Researcher: The target is a bacterial anti-sigma factor antagonist, and the binder is a nanobody.

Target sequence: MQVQESKKGTVLVVAPRGRLDASTAGEFQRRLSASIDGGETRILLDFSDLTNISSAGLRTLLAAAKRLQGRNGQFAICGLRENVASAFKRSGFHEIIKIFPDESAALASYI

Starting nanobody: DVQLQASGGGSVQAGGSLRLSCVASQNLPSDASLGWYRQVPGSQRERVALILLGFTNYAGSVEGRFTISRDNAKNSIYLQMNNLKPEDSAVYYCRAYYGEEYWGQGTQVTVSS

A model of the two together, with the target as the first chain:
Amino acid sequence: MQVQESKKGTVLVVAPRGRLDASTAGEFQRRLSASIDGGETRILLDFSDLTNISSAGLRTLLAAAKRLQGRNGQFAICGLRENVASAFKRSGFHEIIKIFPDESAALASYI
Amino acid sequence: DVQLQASGGGSVQAGGSLRLSCVASQNLPSDASLGWYRQVPGSQRERVALILLGFTNYAGSVEGRFTISRDNAKNSIYLQMNNLKPEDSAVYYCRAYYGEEYWGQGTQVTVSS
Repeated sequence: MQVQESKKGTVLVVAPRGRLDASTAGEFQRRLSASIDGGETRILLDFSDLTNISSAGLRTLLAAAKRLQGRNGQFAICGLRENVASAFKRSGFHEIIKIFPDESAALASYI
Repeated sequence: DVQLQASGGGSVQAGGSLRLSCVASQNLPSDASLGWYRQVPGSQRERVALILLGFTNYAGSVEGRFTISRDNAKNSIYLQMNNLKPEDSAVYYCRAYYGEEYWGQGTQVTVSS
């Protein structure tokens, strides 16, 4: 799984490509944890190139959200493909984490 | 189809505690969003607590006083309610969501001052 990162103002934008599943979730979780522990408090996940997510992937996102919540941080997701959006809806994940249609909408929500 | 049976409600004085239980008729998937909601007459149901894949979340009004838990072996969800206040009086419903929404029939909680 390839991951691109960029900084938009104070927001770290993390854009994974491919699958976030049991085979990739551990490394993605370590990457997000390292960024948060390194001081990033405003994170946006751009999932426009994410093709699939599993329960292991969902747990990784919940862990990051909880870690940021403890630091008064902000965490959101944007650009979901239809099948990933359906996985979020099936599990009820969308009731917990803020989701935006695209990067511009999400960035407008950060202060 | 899963059926949810909520129990454990009752009357208690302010400051007291209650433990609600919700038993599912069959195993719930590990990625099911499970929760407790409450409703007073004339209002919409509000989410009180949620558990999803080990992550828990609470309404601000109950944070620190209520604890949700899940026992997979018993197909059960619990809500421990401590330091109860009169404004906690409501019918409490358990909910399971995994593609579709399933509700228990509710259990009444009444907190007197």

Where is the site?

Modeller: It is a mostly helical surface, spanning target residues S55 to Q69 and K89 to I96. Numbering runs sequentially along each chain, not by an antibody scheme. Every structure and outcome here is computed, with no experimental confirmation.

Researcher: Does the nanobody bind better with L52T, in CDR2?

Modeller: No, it is predicted to bind far worse. L52 rests on the target's L62, F93 and I96, and with threonine no reliable pose emerges. A shorter, more polar side chain probably cannot cover that hydrophobic patch.

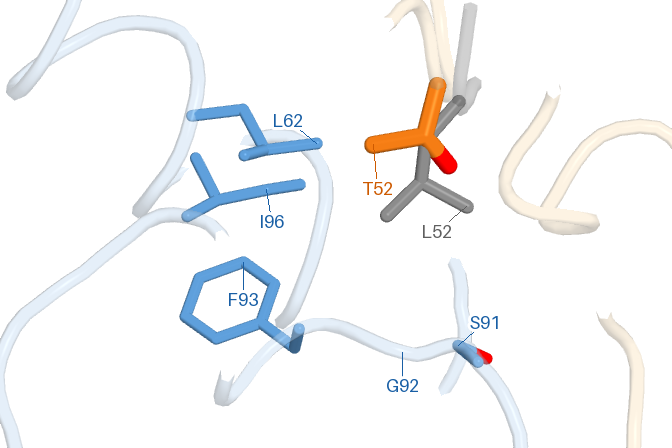
L52T near target L62, F93 and I96, with the old side chain gray, the new one orange and target residues blue. The close-ups each come from a single predicted structure, whose polar contacts are dashed; the discussion ignores those that don't recur across predictions.

Researcher: How would binding shift with S33T, in CDR1?

Modeller: It would probably strengthen. Serine only grazes the target's S91 and G92. Threonine lies against G92 and hydrogen-bonds to the S91 backbone, including through its own backbone. Its extra methyl may help seat the loop. Elsewhere, binder Y98 engages target R90 and binder F55 reaches A65, while binder L50 leaves I96. S33T is carried forward.

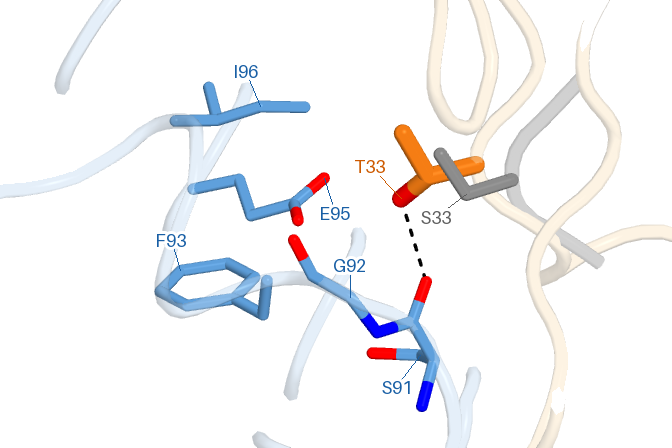
S33T beside target S91, G92 and F93.

Researcher: If R95K were made in CDR3, would binding suffer?

Modeller: Yes, predicted binding suffers. Both residues form a salt bridge with the target's E95, but with lysine the binder's E101 also sits close to that like charge. Arginine's broader head group may screen the two acids better.

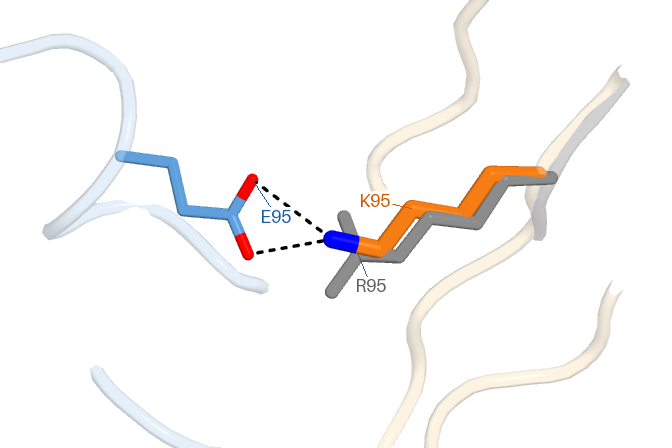
R95K with target E95.

Researcher: Does F55A, in CDR2, improve binding?

Modeller: No, the prediction is far worse. The ring lies across the target's L62, A65, K66 and I96, whereas alanine holds no lasting contact. The nanobody shifts, losing the backbone bond between its T33 and target S91, and its Y98 releases R90. New contacts with target E95 and I96 apparently cannot replace the ring.

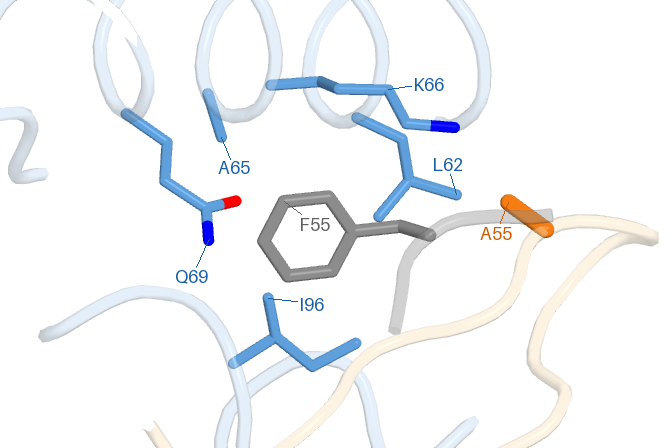
F55A facing target L62, A65, K66 and I96.

Researcher: What would Y98A, in CDR3, do to binding?

Modeller: It would likely weaken sharply. Tyrosine hydrogen-bonds to the target's R90 and leans on R90 and S91, while alanine keeps none of this. The pose moves, and binder F55 loses A65 and I96, suggesting that Y98 helps orient the whole nanobody.

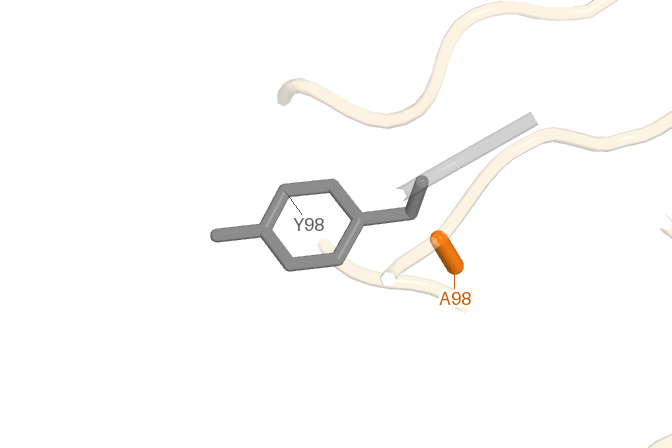
Y98A, with the old binder laid onto the new pose and no target residue near enough to draw.

Researcher: Would binding suffer with L53W, in CDR2?

Modeller: Yes, severely in the prediction. Leucine touches the target's L58, R59 and L62. Tryptophan keeps the first two but trades L62 for S55, and binder Y98 comes off S91. The large ring probably fits poorly against this helix.

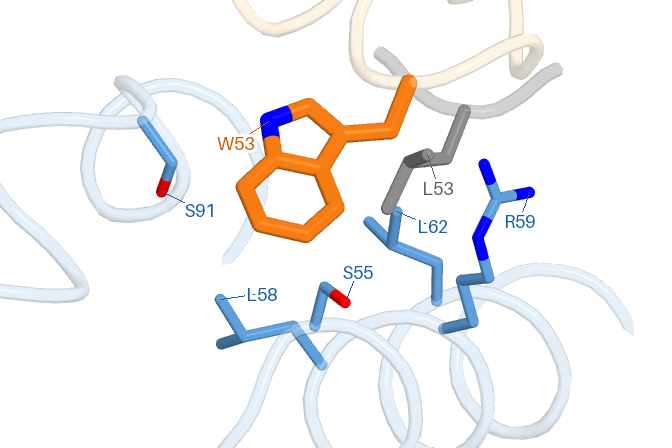
L53W beside target S55, L58, R59 and L62.

Researcher: Is binding better with G99T, in CDR3?

Modeller: No, it is modelled as far worse. Glycine makes a backbone-to-backbone hydrogen bond with the target's R90, and threonine has no stable contact. The nanobody repositions, weakening the contacts of its T33 and F55. The loop may need glycine's backbone freedom or lack of bulk.

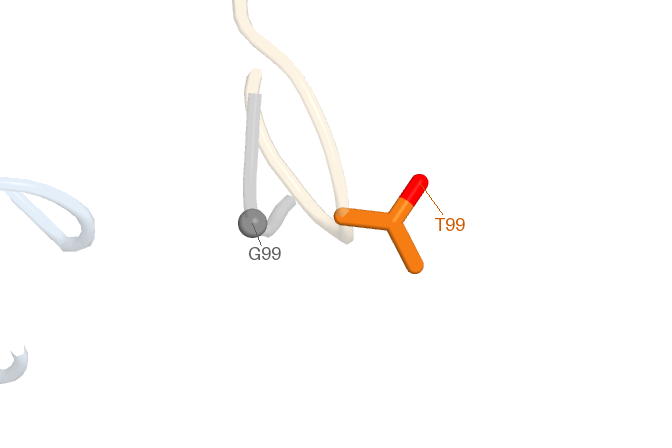
G99T, with the old binder overlaid on the new pose and no target residue close enough to show.

Researcher: How would binding respond to A32P, in CDR1?

Modeller: It would likely weaken. Alanine only brushes the target's S91, and proline loses even that. Next door, binder T33 loses its backbone bond to S91, while binder F55 leaves A65 and I96. Proline's rigid ring may distort the loop, outweighing a new salt bridge from binder D31 to target R59.

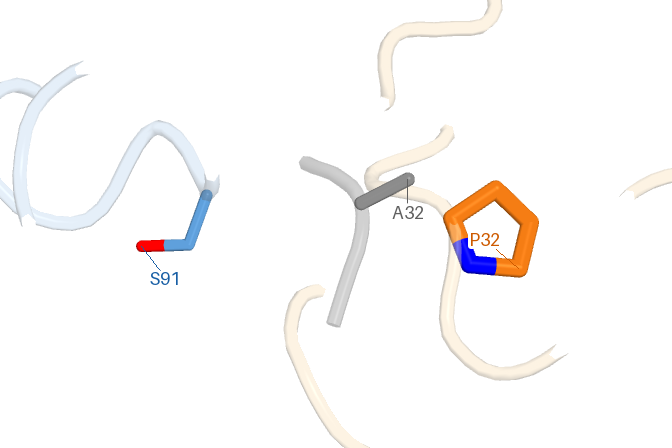
A32P near target S91.

Researcher: If L53T were made, would binding suffer?

Modeller: Yes, it is expected to suffer greatly. Where leucine meets the target's L58, R59 and L62, threonine leaves the complex without a dependable pose. Taken with tryptophan, this suggests the position needs a medium-sized hydrophobic side chain.

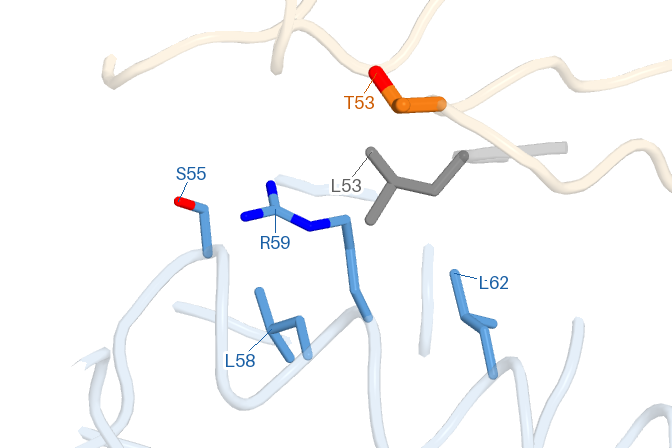
L53T facing target S55, L58, R59 and L62.

Researcher: Does the nanobody bind better with Y97K, in CDR3?

Modeller: Yes, it is predicted to bind better, and the edit is kept. In the best design so far, tyrosine sits against the target's S91, G92 and H94. Lysine only skims K89 through G92 and E95, and binder Y98 loses its hydrogen bond to R90. The contacts don't explain the gain, though a positive charge near target E95 might help.

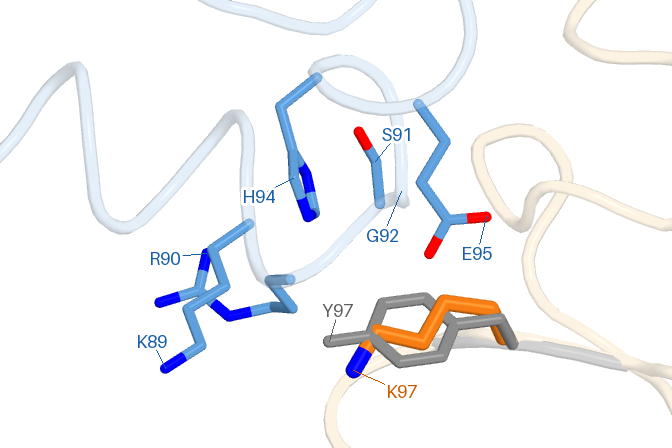
Y97K among target K89, R90, S91, G92, H94 and E95.

Researcher: How would binding shift with S30E, in CDR1?

Modeller: It would probably strengthen. Serine has no consistent contact, whereas the longer, negative glutamate forms a salt bridge with the target's R59. Reach, charge or both could be responsible. S30E joins the best design so far.

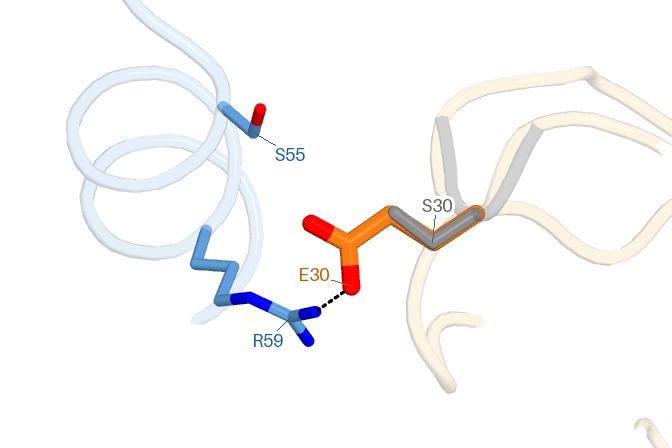
S30E near target S55 and R59.

Researcher: Would F55Y hurt binding?

Modeller: No, predicted binding holds about steady, so phenylalanine stays. Both rings cover the target's L62, A65, K66, Q69 and I96. Tyrosine adds target I97, while binder Y98 slips off S91. Given the alanine result, the ring seems to matter, and a hydroxyl is merely tolerated.

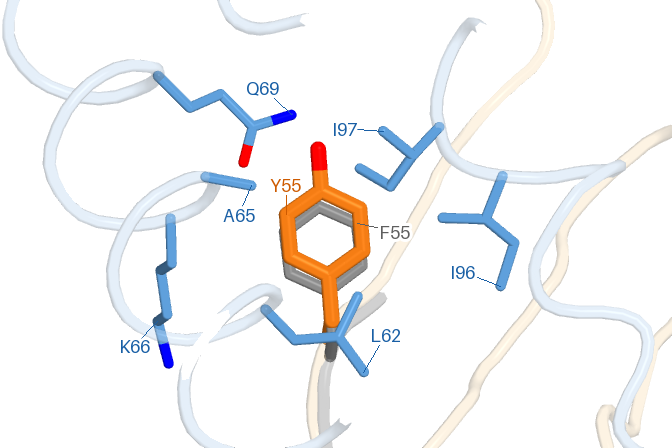
F55Y against target L62, A65, K66, Q69, I96 and I97.

Researcher: Does L52F give better binding?

Modeller: No, the computed result is far worse. Phenylalanine keeps leucine's partners and adds the target's L58 and S91. However, binder L53 loses L58 and binder Y98 loses S91, so the ring appears to crowd out its neighbours. Touching more residues need not mean fitting better.

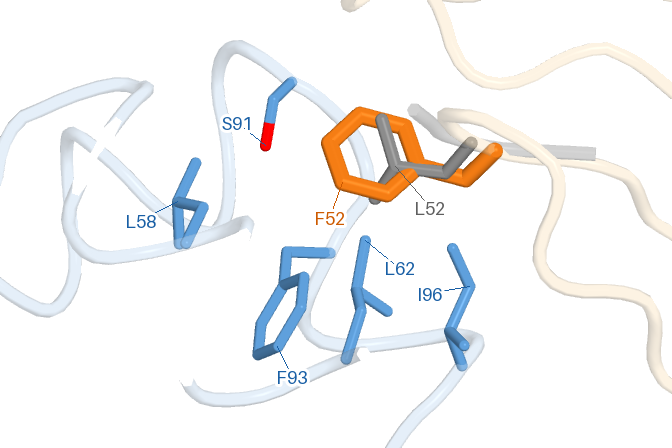
L52F among target L58, L62, S91, F93 and I96.

Researcher: What would L52N do to binding?

Modeller: It would likely weaken, though less than with threonine or phenylalanine. Asparagine keeps the target's L62 and I96 but loses F93, and binder L53 leaves L58. Binder F55 and T56 gain contacts with target I97 and Q69. Asparagine's leucine-like shape may limit the damage, but its polar amide suits a hydrophobic patch poorly.

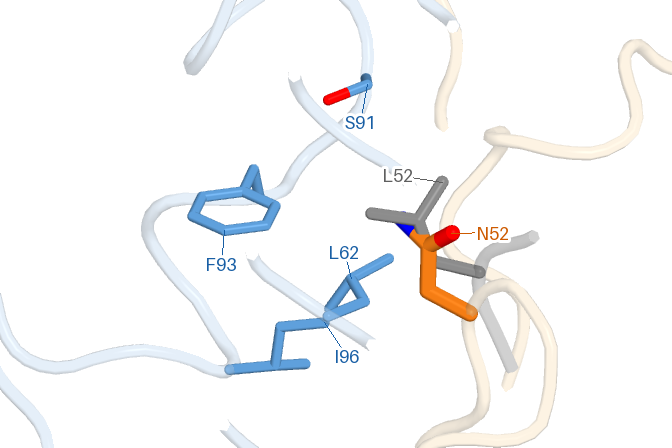
L52N beside target L62, F93 and I96.

Researcher: If L52W were made, would binding suffer?

Modeller: Yes, heavily in the prediction. Leucine's fit against the target's L62, F93 and I96 gives way to no trustworthy pose. Tryptophan is probably too large. Together, the variants suggest that this spot selects for both shape and hydrophobicity.

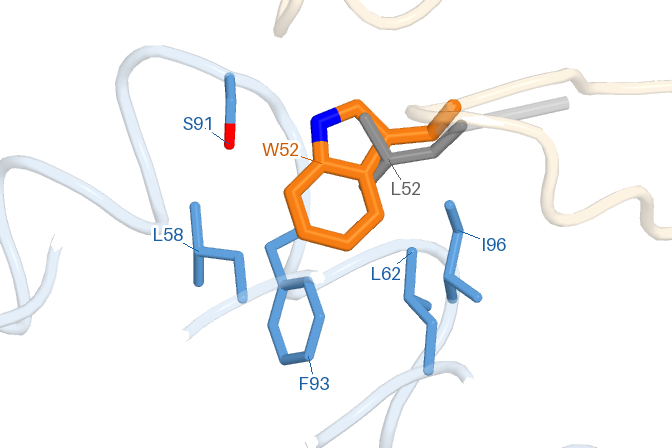
L52W near target L58, L62, F93 and I96.

Researcher: Is binding better with E30Q?

Modeller: No, it is predicted to be about the same, and glutamate stays. The salt bridge with the target's R59 becomes a faint touch at little apparent cost. The advantage over serine may therefore owe more to a longer polar side chain than to charge.

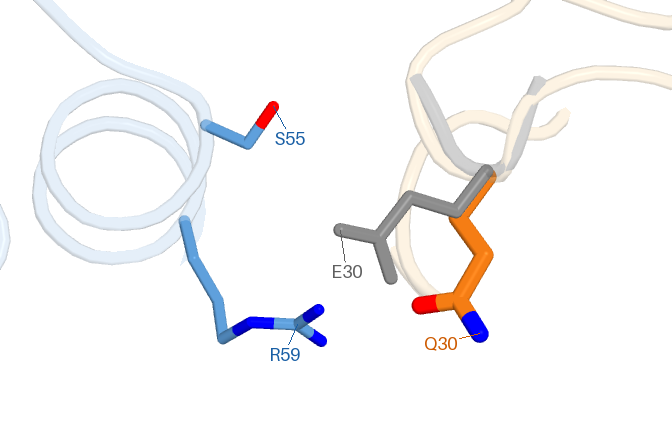
E30Q with target S55 and R59.

Researcher: How would binding shift with Y98Q?

Modeller: It would likely weaken. In the best design so far, tyrosine again hydrogen-bonds to the target's R90 and rests on R90 and S91. Glutamine only grazes R90. It costs less than alanine, but a flexible polar chain apparently cannot replace the ring's flat surface.

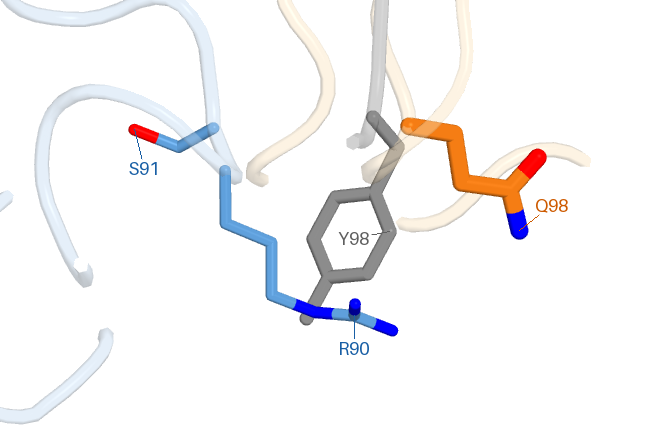
Y98Q beside target R90 and S91.

Researcher: Which design is best overall?

Modeller: The one carrying S30E/S33T/Y97K. It is predicted to bind far better than the start, with a confidently modelled interface.

Final nanobody: DVQLQASGGGSVQAGGSLRLSCVASQNLPEDATLGWYRQVPGSQRERVALILLGFTNYAGSVEGRFTISRDNAKNSIYLQMNNLKPEDSAVYYCRAKYGEEYWGQGTQVTVSS

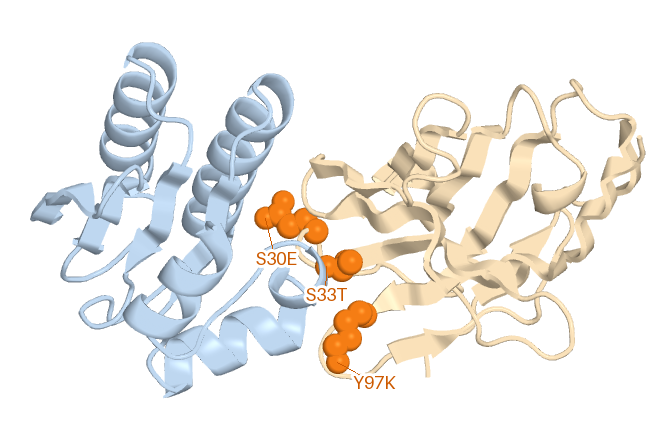
The final complex, with the target pale blue, the binder pale orange and side chains changed from the start as orange spheres.

Researcher: What does this target want from a binder?

Modeller: The predictions favor a closely fitted hydrophobic centre in CDR2: leucine at 52 against target L62, F93 and I96, leucine at 53 against L58, R59 and L62, and phenylalanine or tyrosine at 55 across the stretch from L62 to Q69.

Along the target's R90 to G92, they favor binder T33 and G99 for backbone hydrogen bonds, and Y98 for its ring and its bond to R90. They also prefer arginine at binder position 95 opposite target E95, lysine over tyrosine at 97, and glutamate or glutamine at 30 near target R59.

They disfavor bulky rings or polar replacements at binder positions 52 and 53, removing the rings at 55 and 98, proline at 32 and threonine at 99.